Target: the core-binding (CB) domain of tyrosine recombinase XerD from Chlamydia trachomatis serovar D, LFHKRLIEQFTIFLSVDRGISPLSVQAYCQDVLLFLQRASIEATDRINQESVFLFVEKCHKAKESETTLARRLIALKVFFHFLK
Starting binder, the first baseline: QRRRNRFLAGNGAILEVLRMRERDDALELRLRVIRDGRALGTLSVRVGEDTVTVRPDSSSAMFRAIEAEFKVSPYLRASANVLRDAGELEAQQ

Predicted structure:
């Protein structure tokens, strides 16, 4: 529920406030959802530096390439701007 | 089982965070460079809004490659920038 509601709000931000294409919105939201899942985020006050390190660790353990992780981290940067 | 704050460099080195401090709207990192289980030295990174400054403790090819990666690689630069943004969110809470 928390993930679904937060992702819905981020989708609106990307689509309406930023005017980003539907395919790009989907990609950003997929990366952010993965962050929330891998870092076990169940409330926004759990989004912190430790959660970023945990996410990176989990991506590495999943054998993801540096290119893939870079893309996910760029999506996180946009997401963190949204959270401000 | 134990978790340590770290990055992975594109050349296979592990960058273990020894210190992380936020100062003057920038994130300052002190990193230990580890390769094949051996500590090779340290480097310092300062990440501002649009800048990254790297000061390695060694002039070896390994450290020069890591310095270059911070300046041009989307992975290490994005990692540092996201950590900076995460610290700002924490401070607002």
Every structure and every effect described here was computed by modelling the interface, and none was measured in an experiment.

Q: Suppose someone swapped in R3I, E22D and E90P together. Would that be an upgrade for binding? In the baseline, loop residue Arg3 pairs with the target's Glu57, hydrogen-bonds to the backbone of Glu50 and packs on Leu54. Glu22, on strand 2, hydrogen-bonds to Gln49. Glu90, late in helix 2, packs on Asn48 and hydrogen-bonds to the backbone of Gln49.

A: No, more of a wash by prediction, and the baseline stays. Ile3 keeps only the packing on Leu54, Asp22 just grazes Gln49, and Pro90 just grazes Lys84. An uncharged isoleucine cannot pair with Glu57, yet the combined losses hardly register; the contacts don't show what makes up for them.

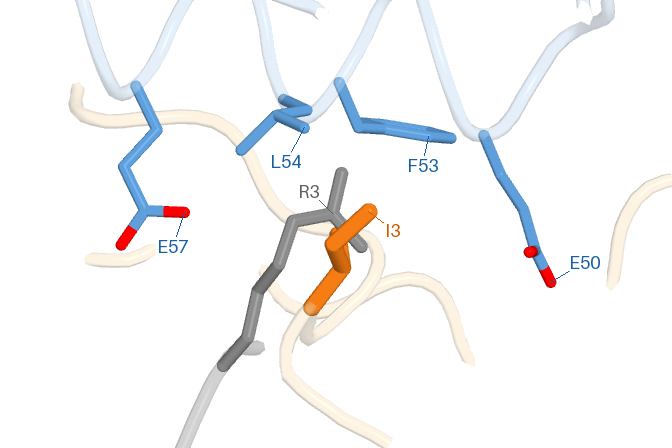
Close-up of R3I, with the old arginine in gray, the new isoleucine in orange and the target's Glu50, Phe53, Leu54 and Glu57 in blue. In every panel, a dashed line is a polar contact in that particular model; the text goes by what most predictions agree on, which may be fewer bonds.

Q: Would A78P, L83H and E88D disrupt binding to the target? All three sit on helix 2. Ala78 packs on the target's Leu73. Leu83 packs on Gln49, Val52 and Phe53, and its backbone hydrogen-bonds to Gln49. Glu88 forms a salt bridge with Lys84.

A: Yes, binding is predicted to be disrupted, and badly. The baseline is kept. The model no longer places the binder with confidence, so there are no new contacts to read. Proline tends to break a helix, and histidine is more polar than leucine; either may contribute, but the round cannot separate them.

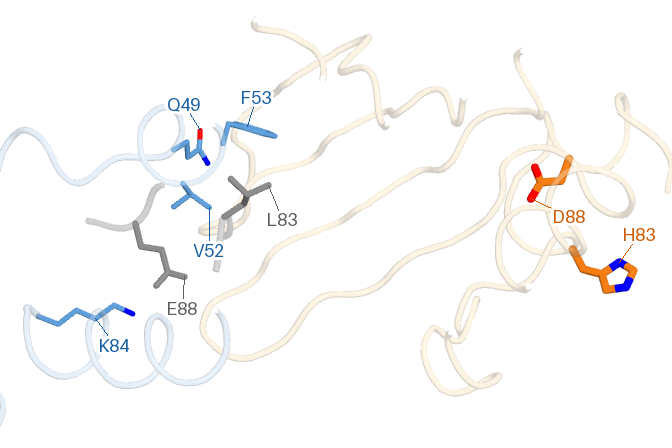
Close-up of L83H and E88D, laid onto the earlier design's pose, with the target's Gln49, Val52, Phe53 and Lys84.

Q: In the computational model, does the trio N5A, P74A and A86K tighten or loosen the complex with the target? Asn5, in a loop, packs on the target's Phe53. Pro74, at the start of helix 2, packs on Ala70. Ala86, further along that helix, packs on Asn48, Gln49 and Phe80.

A: It loosens the complex, by a large predicted margin, so none of the three is carried forward. Again no trustworthy pose emerges. One plausible cause is Lys86, a long charged chain where a small alanine had fitted, though the other two edits could matter as much.

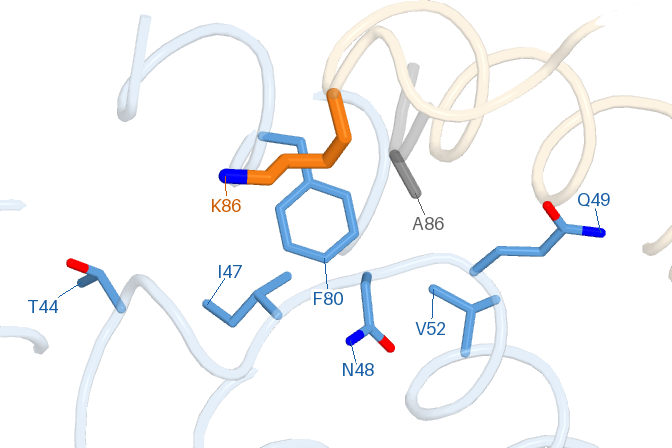
Close-up of A86K, with the target's Thr44, Ile47, Asn48, Gln49, Val52 and Phe80.

Q: What's the binding outcome of P74L, made alone? The baseline's Pro74 packs on the target's Ala70.

A: A reduction, and a large one in the predictions; Pro74 remains. The model loses its confident placement of the binder. Since leucine is just as greasy, the likelier loss is proline's rigidity at the start of the helix.

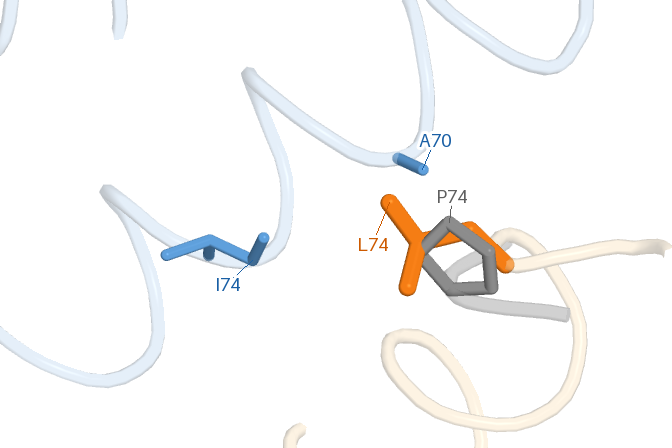
Close-up of P74L, with the target's Ala70 and Ile74.

Q: Is the variant with R3Q and N5S worse at binding than the running best? Arg3 has its salt bridge with the target's Glu57, its hydrogen bond to the backbone of Glu50 and its packing on Leu54, while Asn5 packs on Phe53.

A: Yes, plainly worse by prediction, and the baseline holds. Ser5 still packs on Phe53, but Gln3 finds no lasting partner on the target. Glutamine has no charge to offer Glu57, which may be part of the cost. It can't be the whole story, because Ile3 gave up the same pairing in a round that came out even.

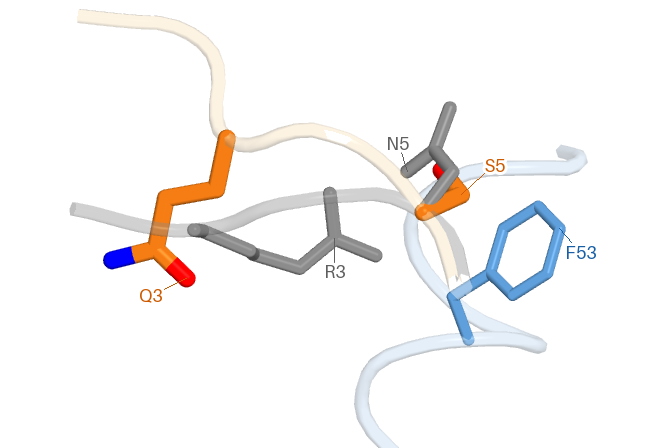
Close-up of R3Q and N5S, with the old binder laid onto the new pose and the target's Phe53.

Q: Weaker or stronger: the binder with V82F and L89F? Both residues are on helix 2. Val82 packs on the target's Val52, Leu73, Leu76, Lys77 and Phe80; Leu89 packs on Phe80, Leu83 and Lys84.

A: Much weaker, the model predicts, and both edits are dropped. No reliable pose is left to inspect. Phenylalanine is hydrophobic too, so the trouble is probably size: Val82 is already hemmed in by five target residues.

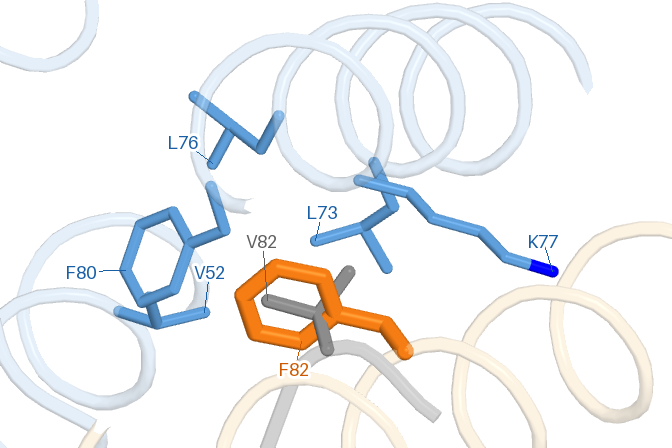
Close-up of V82F, with the target's Val52, Leu73, Leu76, Lys77 and Phe80.

Q: Suppose someone swapped in R6K, N81L and A86K. Would that be an upgrade for binding? Arg6, on strand 1, only brushes the target's Phe53, and Asn81, on helix 2, has no lasting contact. Ala86 packs on Asn48, Gln49 and Phe80.

A: No, a steep downgrade in the predictions, and the baseline is unchanged. The pose is once more too uncertain to read. Lys86 has now appeared in two failing rounds, which raises suspicion about a bulky charge at that spot but doesn't prove it.

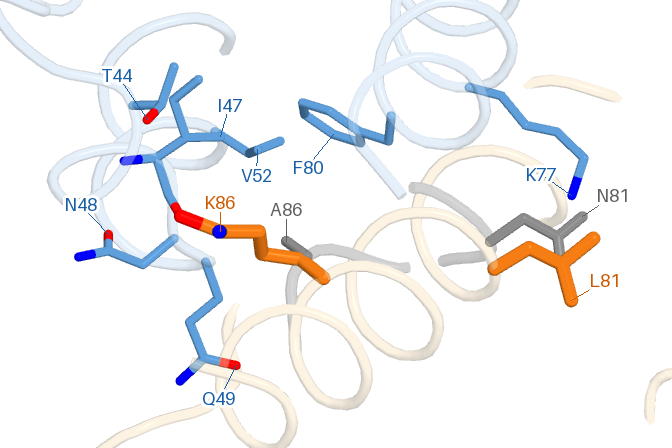
Close-up of A86K and N81L, with the target's Thr44, Ile47, Asn48, Gln49, Val52, Lys77 and Phe80.

Q: Would L8R disrupt binding to the target? Leu8, on strand 1, packs on the target's His60.

A: No, binding looks undisturbed in the model, and the baseline keeps its leucine. Arg8 also packs on His60. The long, partly greasy arm of arginine can probably stand in for leucine here.

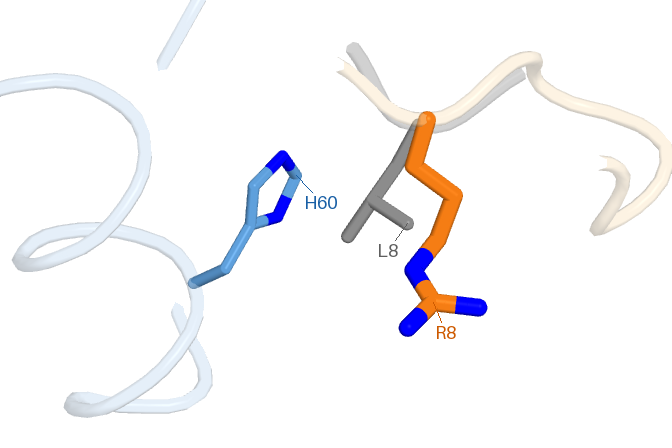
Close-up of L8R, with the target's His60.

Q: In the computational model, do Y75F, D85N and E88M tighten or loosen the complex with the target? On helix 2, Tyr75 packs on the target's Glu66, Leu69 and Leu73. Asp85 forms a salt bridge with Lys77 and packs on Phe80, and Glu88 forms one with Lys84.

A: They loosen it greatly, according to the prediction, and the baseline stands. No dependable pose remains. Asparagine and methionine are uncharged, so neither can pair with a lysine, which may explain some of the loss.

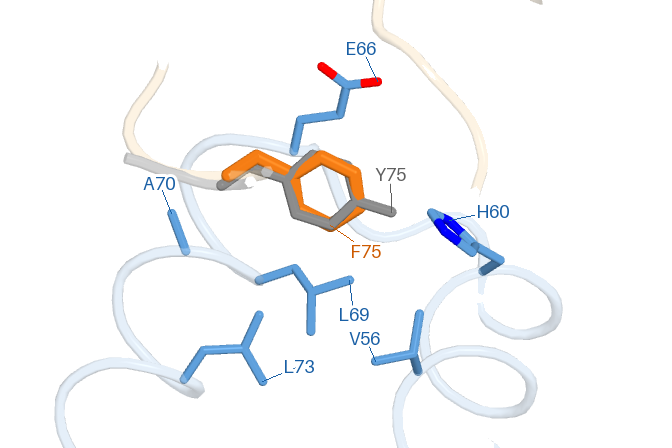
Close-up of Y75F, with the target's Val56, His60, Glu66, Leu69, Ala70 and Leu73.

Q: What's the binding outcome of P74V, again a single edit? Pro74 still packs on the target's Ala70.

A: A large predicted reduction, so proline stays. The binder's placement becomes uncertain, as it did with Leu74. Two different greasy replacements fail alone, which fits the idea that proline's stiffness matters here.

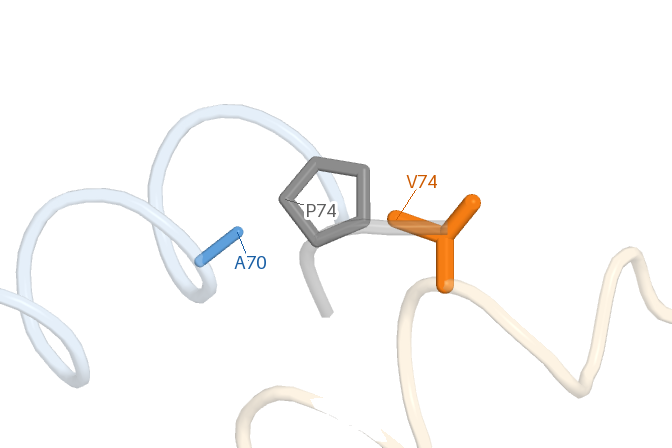
Close-up of P74V, with the target's Ala70.

Q: Is the E88K variant worse at binding than the running best? Glu88, near the end of helix 2, forms a salt bridge with the target's Lys84.

A: No, it's predicted to be better, and Lys88 joins the baseline. The new lysine makes no lasting contact with the target, and the salt bridge is gone. Nothing in the contacts explains the gain.

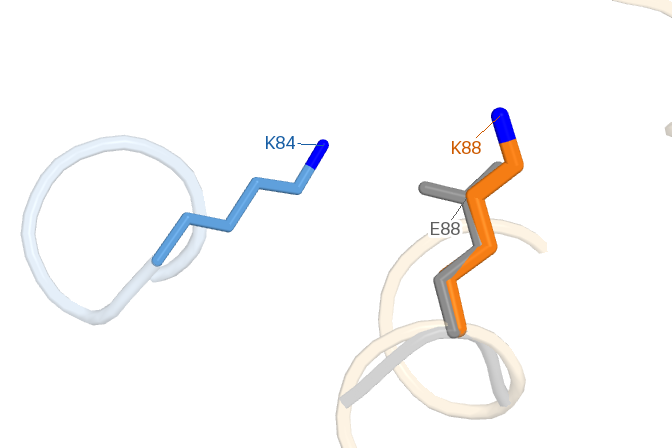
Close-up of E88K, with the target's Lys84.

Q: Weaker or stronger: the binder with V17W and V82I? Val17, on strand 2, packs on the target's Phe53. Val82 packs on Val52, Leu73, Leu76, Lys77 and Phe80.

A: Far weaker by prediction, and both valines stay. Trp17 still packs on Phe53, and Ile82 keeps all its neighbours but Leu73. Elsewhere, Arg3 loses its salt bridge with the target's Glu57. Both new side chains are larger, so crowding is a fair guess, though the round can't say at which position.

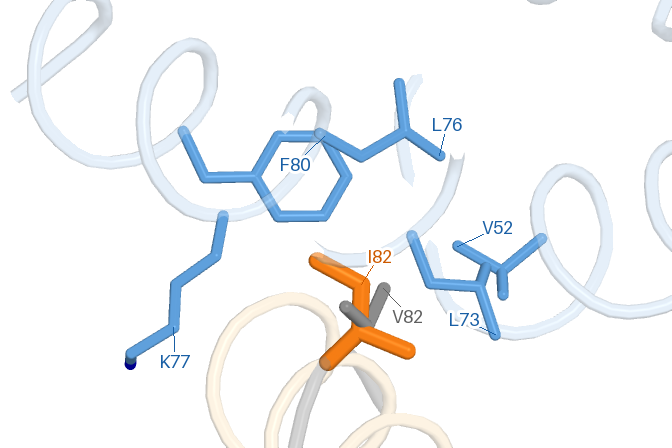
Close-up of V82I, with the target's Val52, Leu73, Leu76, Lys77 and Phe80.

Q: Suppose someone swapped in F7L, G10A and N81E. Would that be an upgrade for binding? Phe7, on strand 1, packs on the target's Phe53. The backbone of Gly10, in a loop, hydrogen-bonds to Glu66. Asn81, on helix 2, just touches Lys77.

A: Yes, a predicted upgrade, and all three edits enter the baseline. Leu7 still packs on Phe53, while Ala10 only skims Glu66. Glu81 forms a salt bridge with Lys77, as Asp85 gives up its own. Opposite charges make Glu81 a likely contributor, but the gain belongs to the trio.

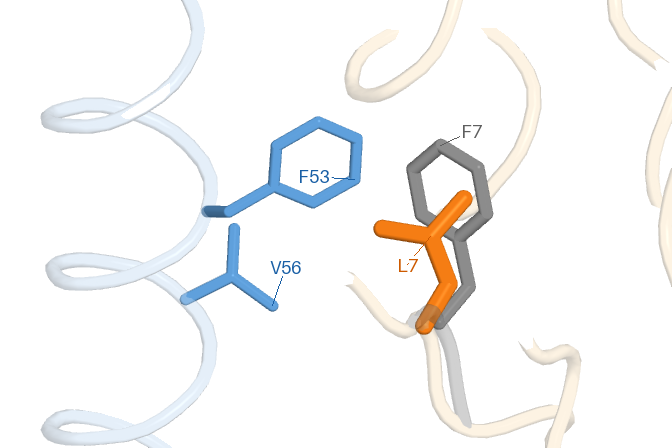
Close-up of F7L, with the target's Phe53 and Val56.

Q: Would E69Q and S79Q disrupt binding to the target? Glu69, on helix 1, has no lasting contact in the current baseline, and Ser79, on helix 2, just reaches the target's Leu73.

A: No, the pair is predicted to enhance binding, and both edits are kept. Gln79 now packs on Val56 and Leu73, and Gln69 lightly touches Glu66. Nearby, Asn5 moves from Phe53 to Gln49, where it hydrogen-bonds, and Arg6 takes up packing on Phe53. The longer reach of Gln79 is a likely help; the share due to Gln69 is unknown.

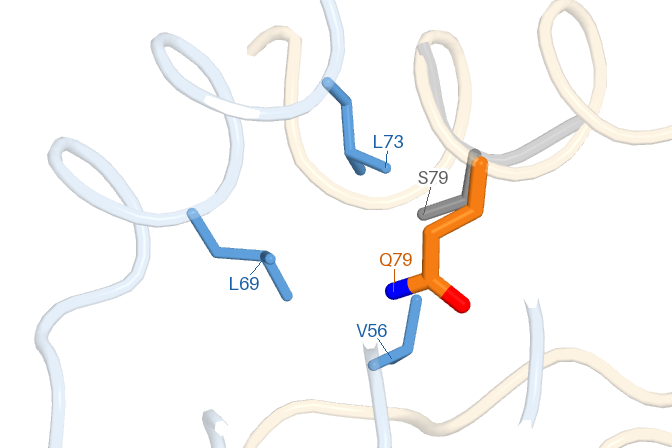
Close-up of S79Q, with the target's Val56, Leu69 and Leu73.

Q: In the computational model, does L7F, which restores the starting residue, tighten or loosen the complex with the target? Leu7 now only skims the target's Phe53.

A: It loosens the predicted complex severely, so Leu7 stays. Phe7 touches Phe53 just as lightly, but Asn5 drops its hydrogen bond to Gln49 and returns to Phe53. The bulkier ring may push its neighbours out of their better arrangement.

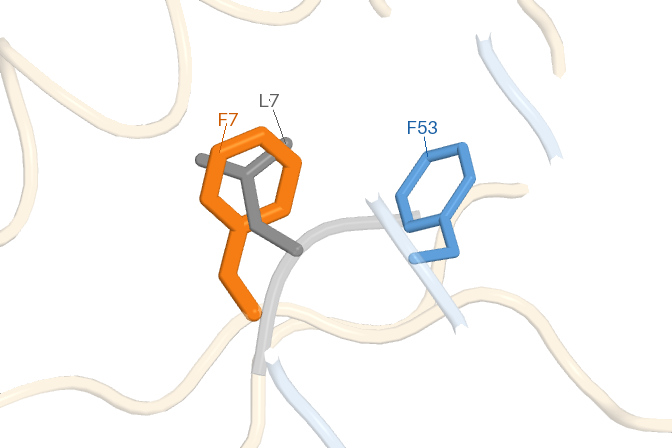
Close-up of L7F, with the target's Phe53.

Q: What's the binding outcome of L89P? Leu89, near the end of helix 2, packs on the target's Phe80, Leu83 and Lys84.

A: A clear reduction, by prediction, and Leu89 is retained. Pro89 makes no lasting contact, and neighbouring Glu90 loses its hold on Asn48 and the backbone of Gln49. Proline both shortens the greasy side chain and fits poorly within a helix, so either effect could be at work.

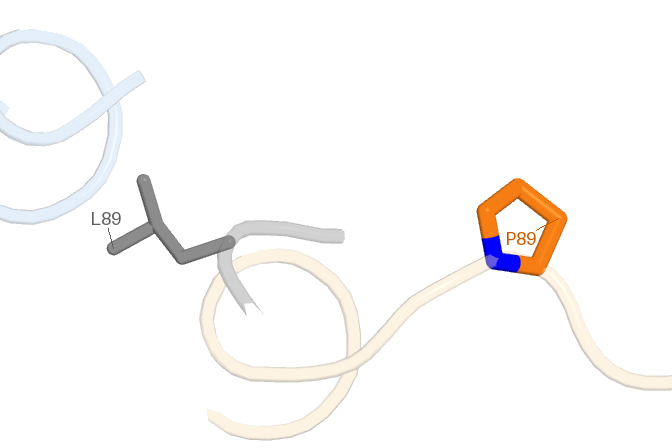
Close-up of L89P, with the old binder laid onto the new pose and no target residue near enough to be drawn.

Q: Is the variant with L7Y, S73L and E90R worse at binding than the running best? Leu7 skims the target's Phe53, and Ser73, in the loop before helix 2, skims Glu66. Glu90 packs on Asn48 and hydrogen-bonds to the backbone of Gln49.

A: Yes, far worse in the model, and the baseline is untouched. Tyr7 still skims Phe53, Leu73 finds nothing lasting, and Arg90 scarcely meets Asn48. Asn5 also loses Gln49, as it did with Phe7, so a large ring at position 7 is again a suspect, alongside the loss of Glu90.

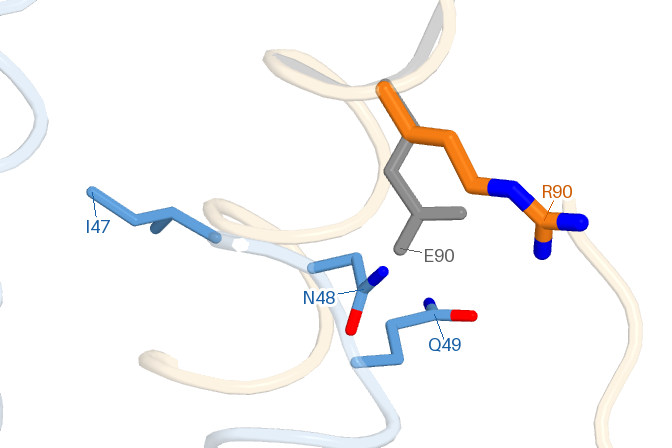
Close-up of E90R, with the target's Ile47, Asn48 and Gln49.

Q: Weaker or stronger: the binder with D85E and E90F? Asp85 packs on the target's Phe80. Glu90 packs on Asn48 and hydrogen-bonds to the backbone of Gln49.

A: Weaker, the prediction says, and neither edit is adopted. Glu85 packs on Phe80 and His81, but Phe90 has no lasting contact. The hydrogen bonds of Asn5 and of Leu83's backbone to Gln49 vanish too. Phenylalanine's side chain cannot form Glu90's hydrogen bond, a probable part of the cost.

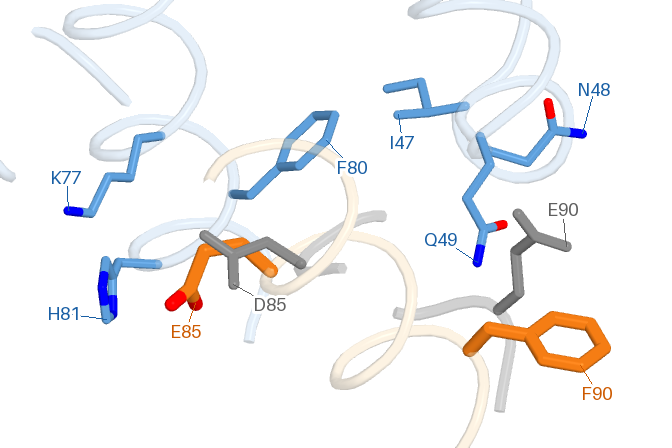
Close-up of D85E and E90F, with the target's Ile47, Asn48, Gln49, Lys77, Phe80 and His81.

Q: Suppose someone swapped in Y75F, E81R and Q93N. Would that be an upgrade for binding? Tyr75 packs on the target's Glu66 and Leu69. Glu81 packs on Lys77 and pairs with it, and Gln93, near the chain's end, skims Thr44 and Asp45.

A: No, more of a wash in the predictions, and the baseline remains. Phe75 adds packing on Val56 and Leu73, while Asn93 loses its light touches. Arg81 still packs on Lys77 but cannot pair with a like charge; Asp85 regains that salt bridge, which may balance the loss.

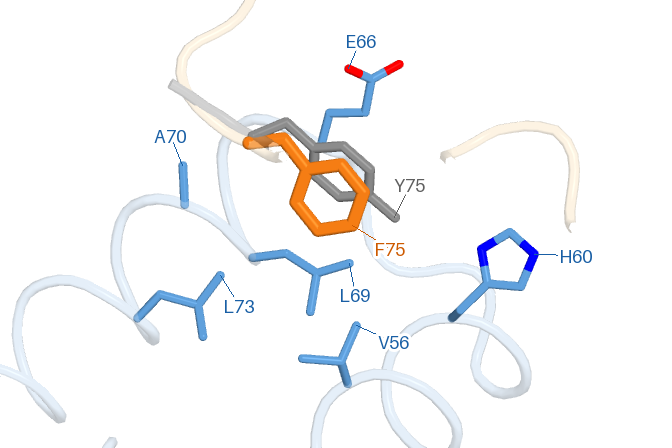
Close-up of Y75F, with the target's Val56, His60, Glu66, Leu69, Ala70 and Leu73.

The overall best is therefore the baseline set by E69Q and S79Q, which also carries E88K, F7L, G10A and N81E. It is predicted to bind far better than the start, through a confidently modelled interface: QRRRNRLLAANGAILEVLRMRERDDALELRLRVIRDGRALGTLSVRVGEDTVTVRPDSSSAMFRAIEAQFKVSPYLRAQAEVLRDAGKLEAQQ

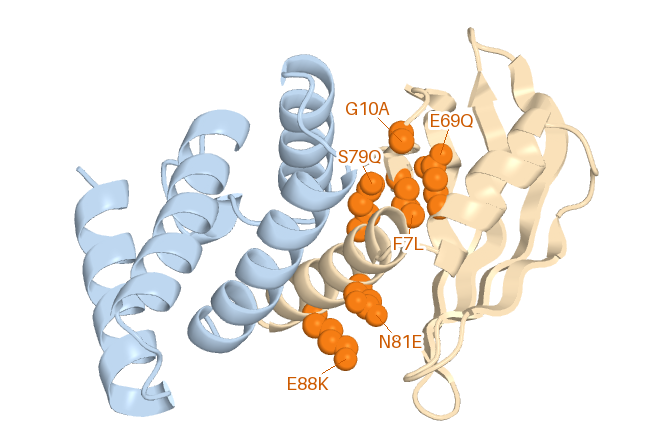
The whole final complex, with the target in pale blue, the binder in pale orange and the side chains that differ from the start as orange spheres.

What does this target want from a binder? The predictions favor a helix laid against the greasy surface of Val52, Leu73, Leu76 and Phe80. Val82, Leu83 and Leu89 carry much of that contact and seem to need compact, greasy side chains. Proline at 89 costs binding by itself; the larger or more polar replacements at these positions failed only in combinations. Ala78 and Ala86 suit small residues, with similar doubt.

Pro74 is the firmest lesson, since leucine and valine each fail there alone. Leucine is favored over phenylalanine at position 7, and a lone reversal supports that. At Lys77, an acidic partner at 81 or 85 looks useful, though Arg81 was tolerated in company. Glu90 is worth keeping for Asn48 and Gln49, but Pro90 came out even in a mixed round, so its value is uncertain. Gln79 appears to add reach toward Val56 and Leu73.

Position 8 accepts leucine or arginine. Lys88 is favored without a visible reason, a reminder that losing a salt bridge need not weaken a predicted complex. Above all, the predictions favor avoiding added bulk along the packed helix and any change to its opening proline.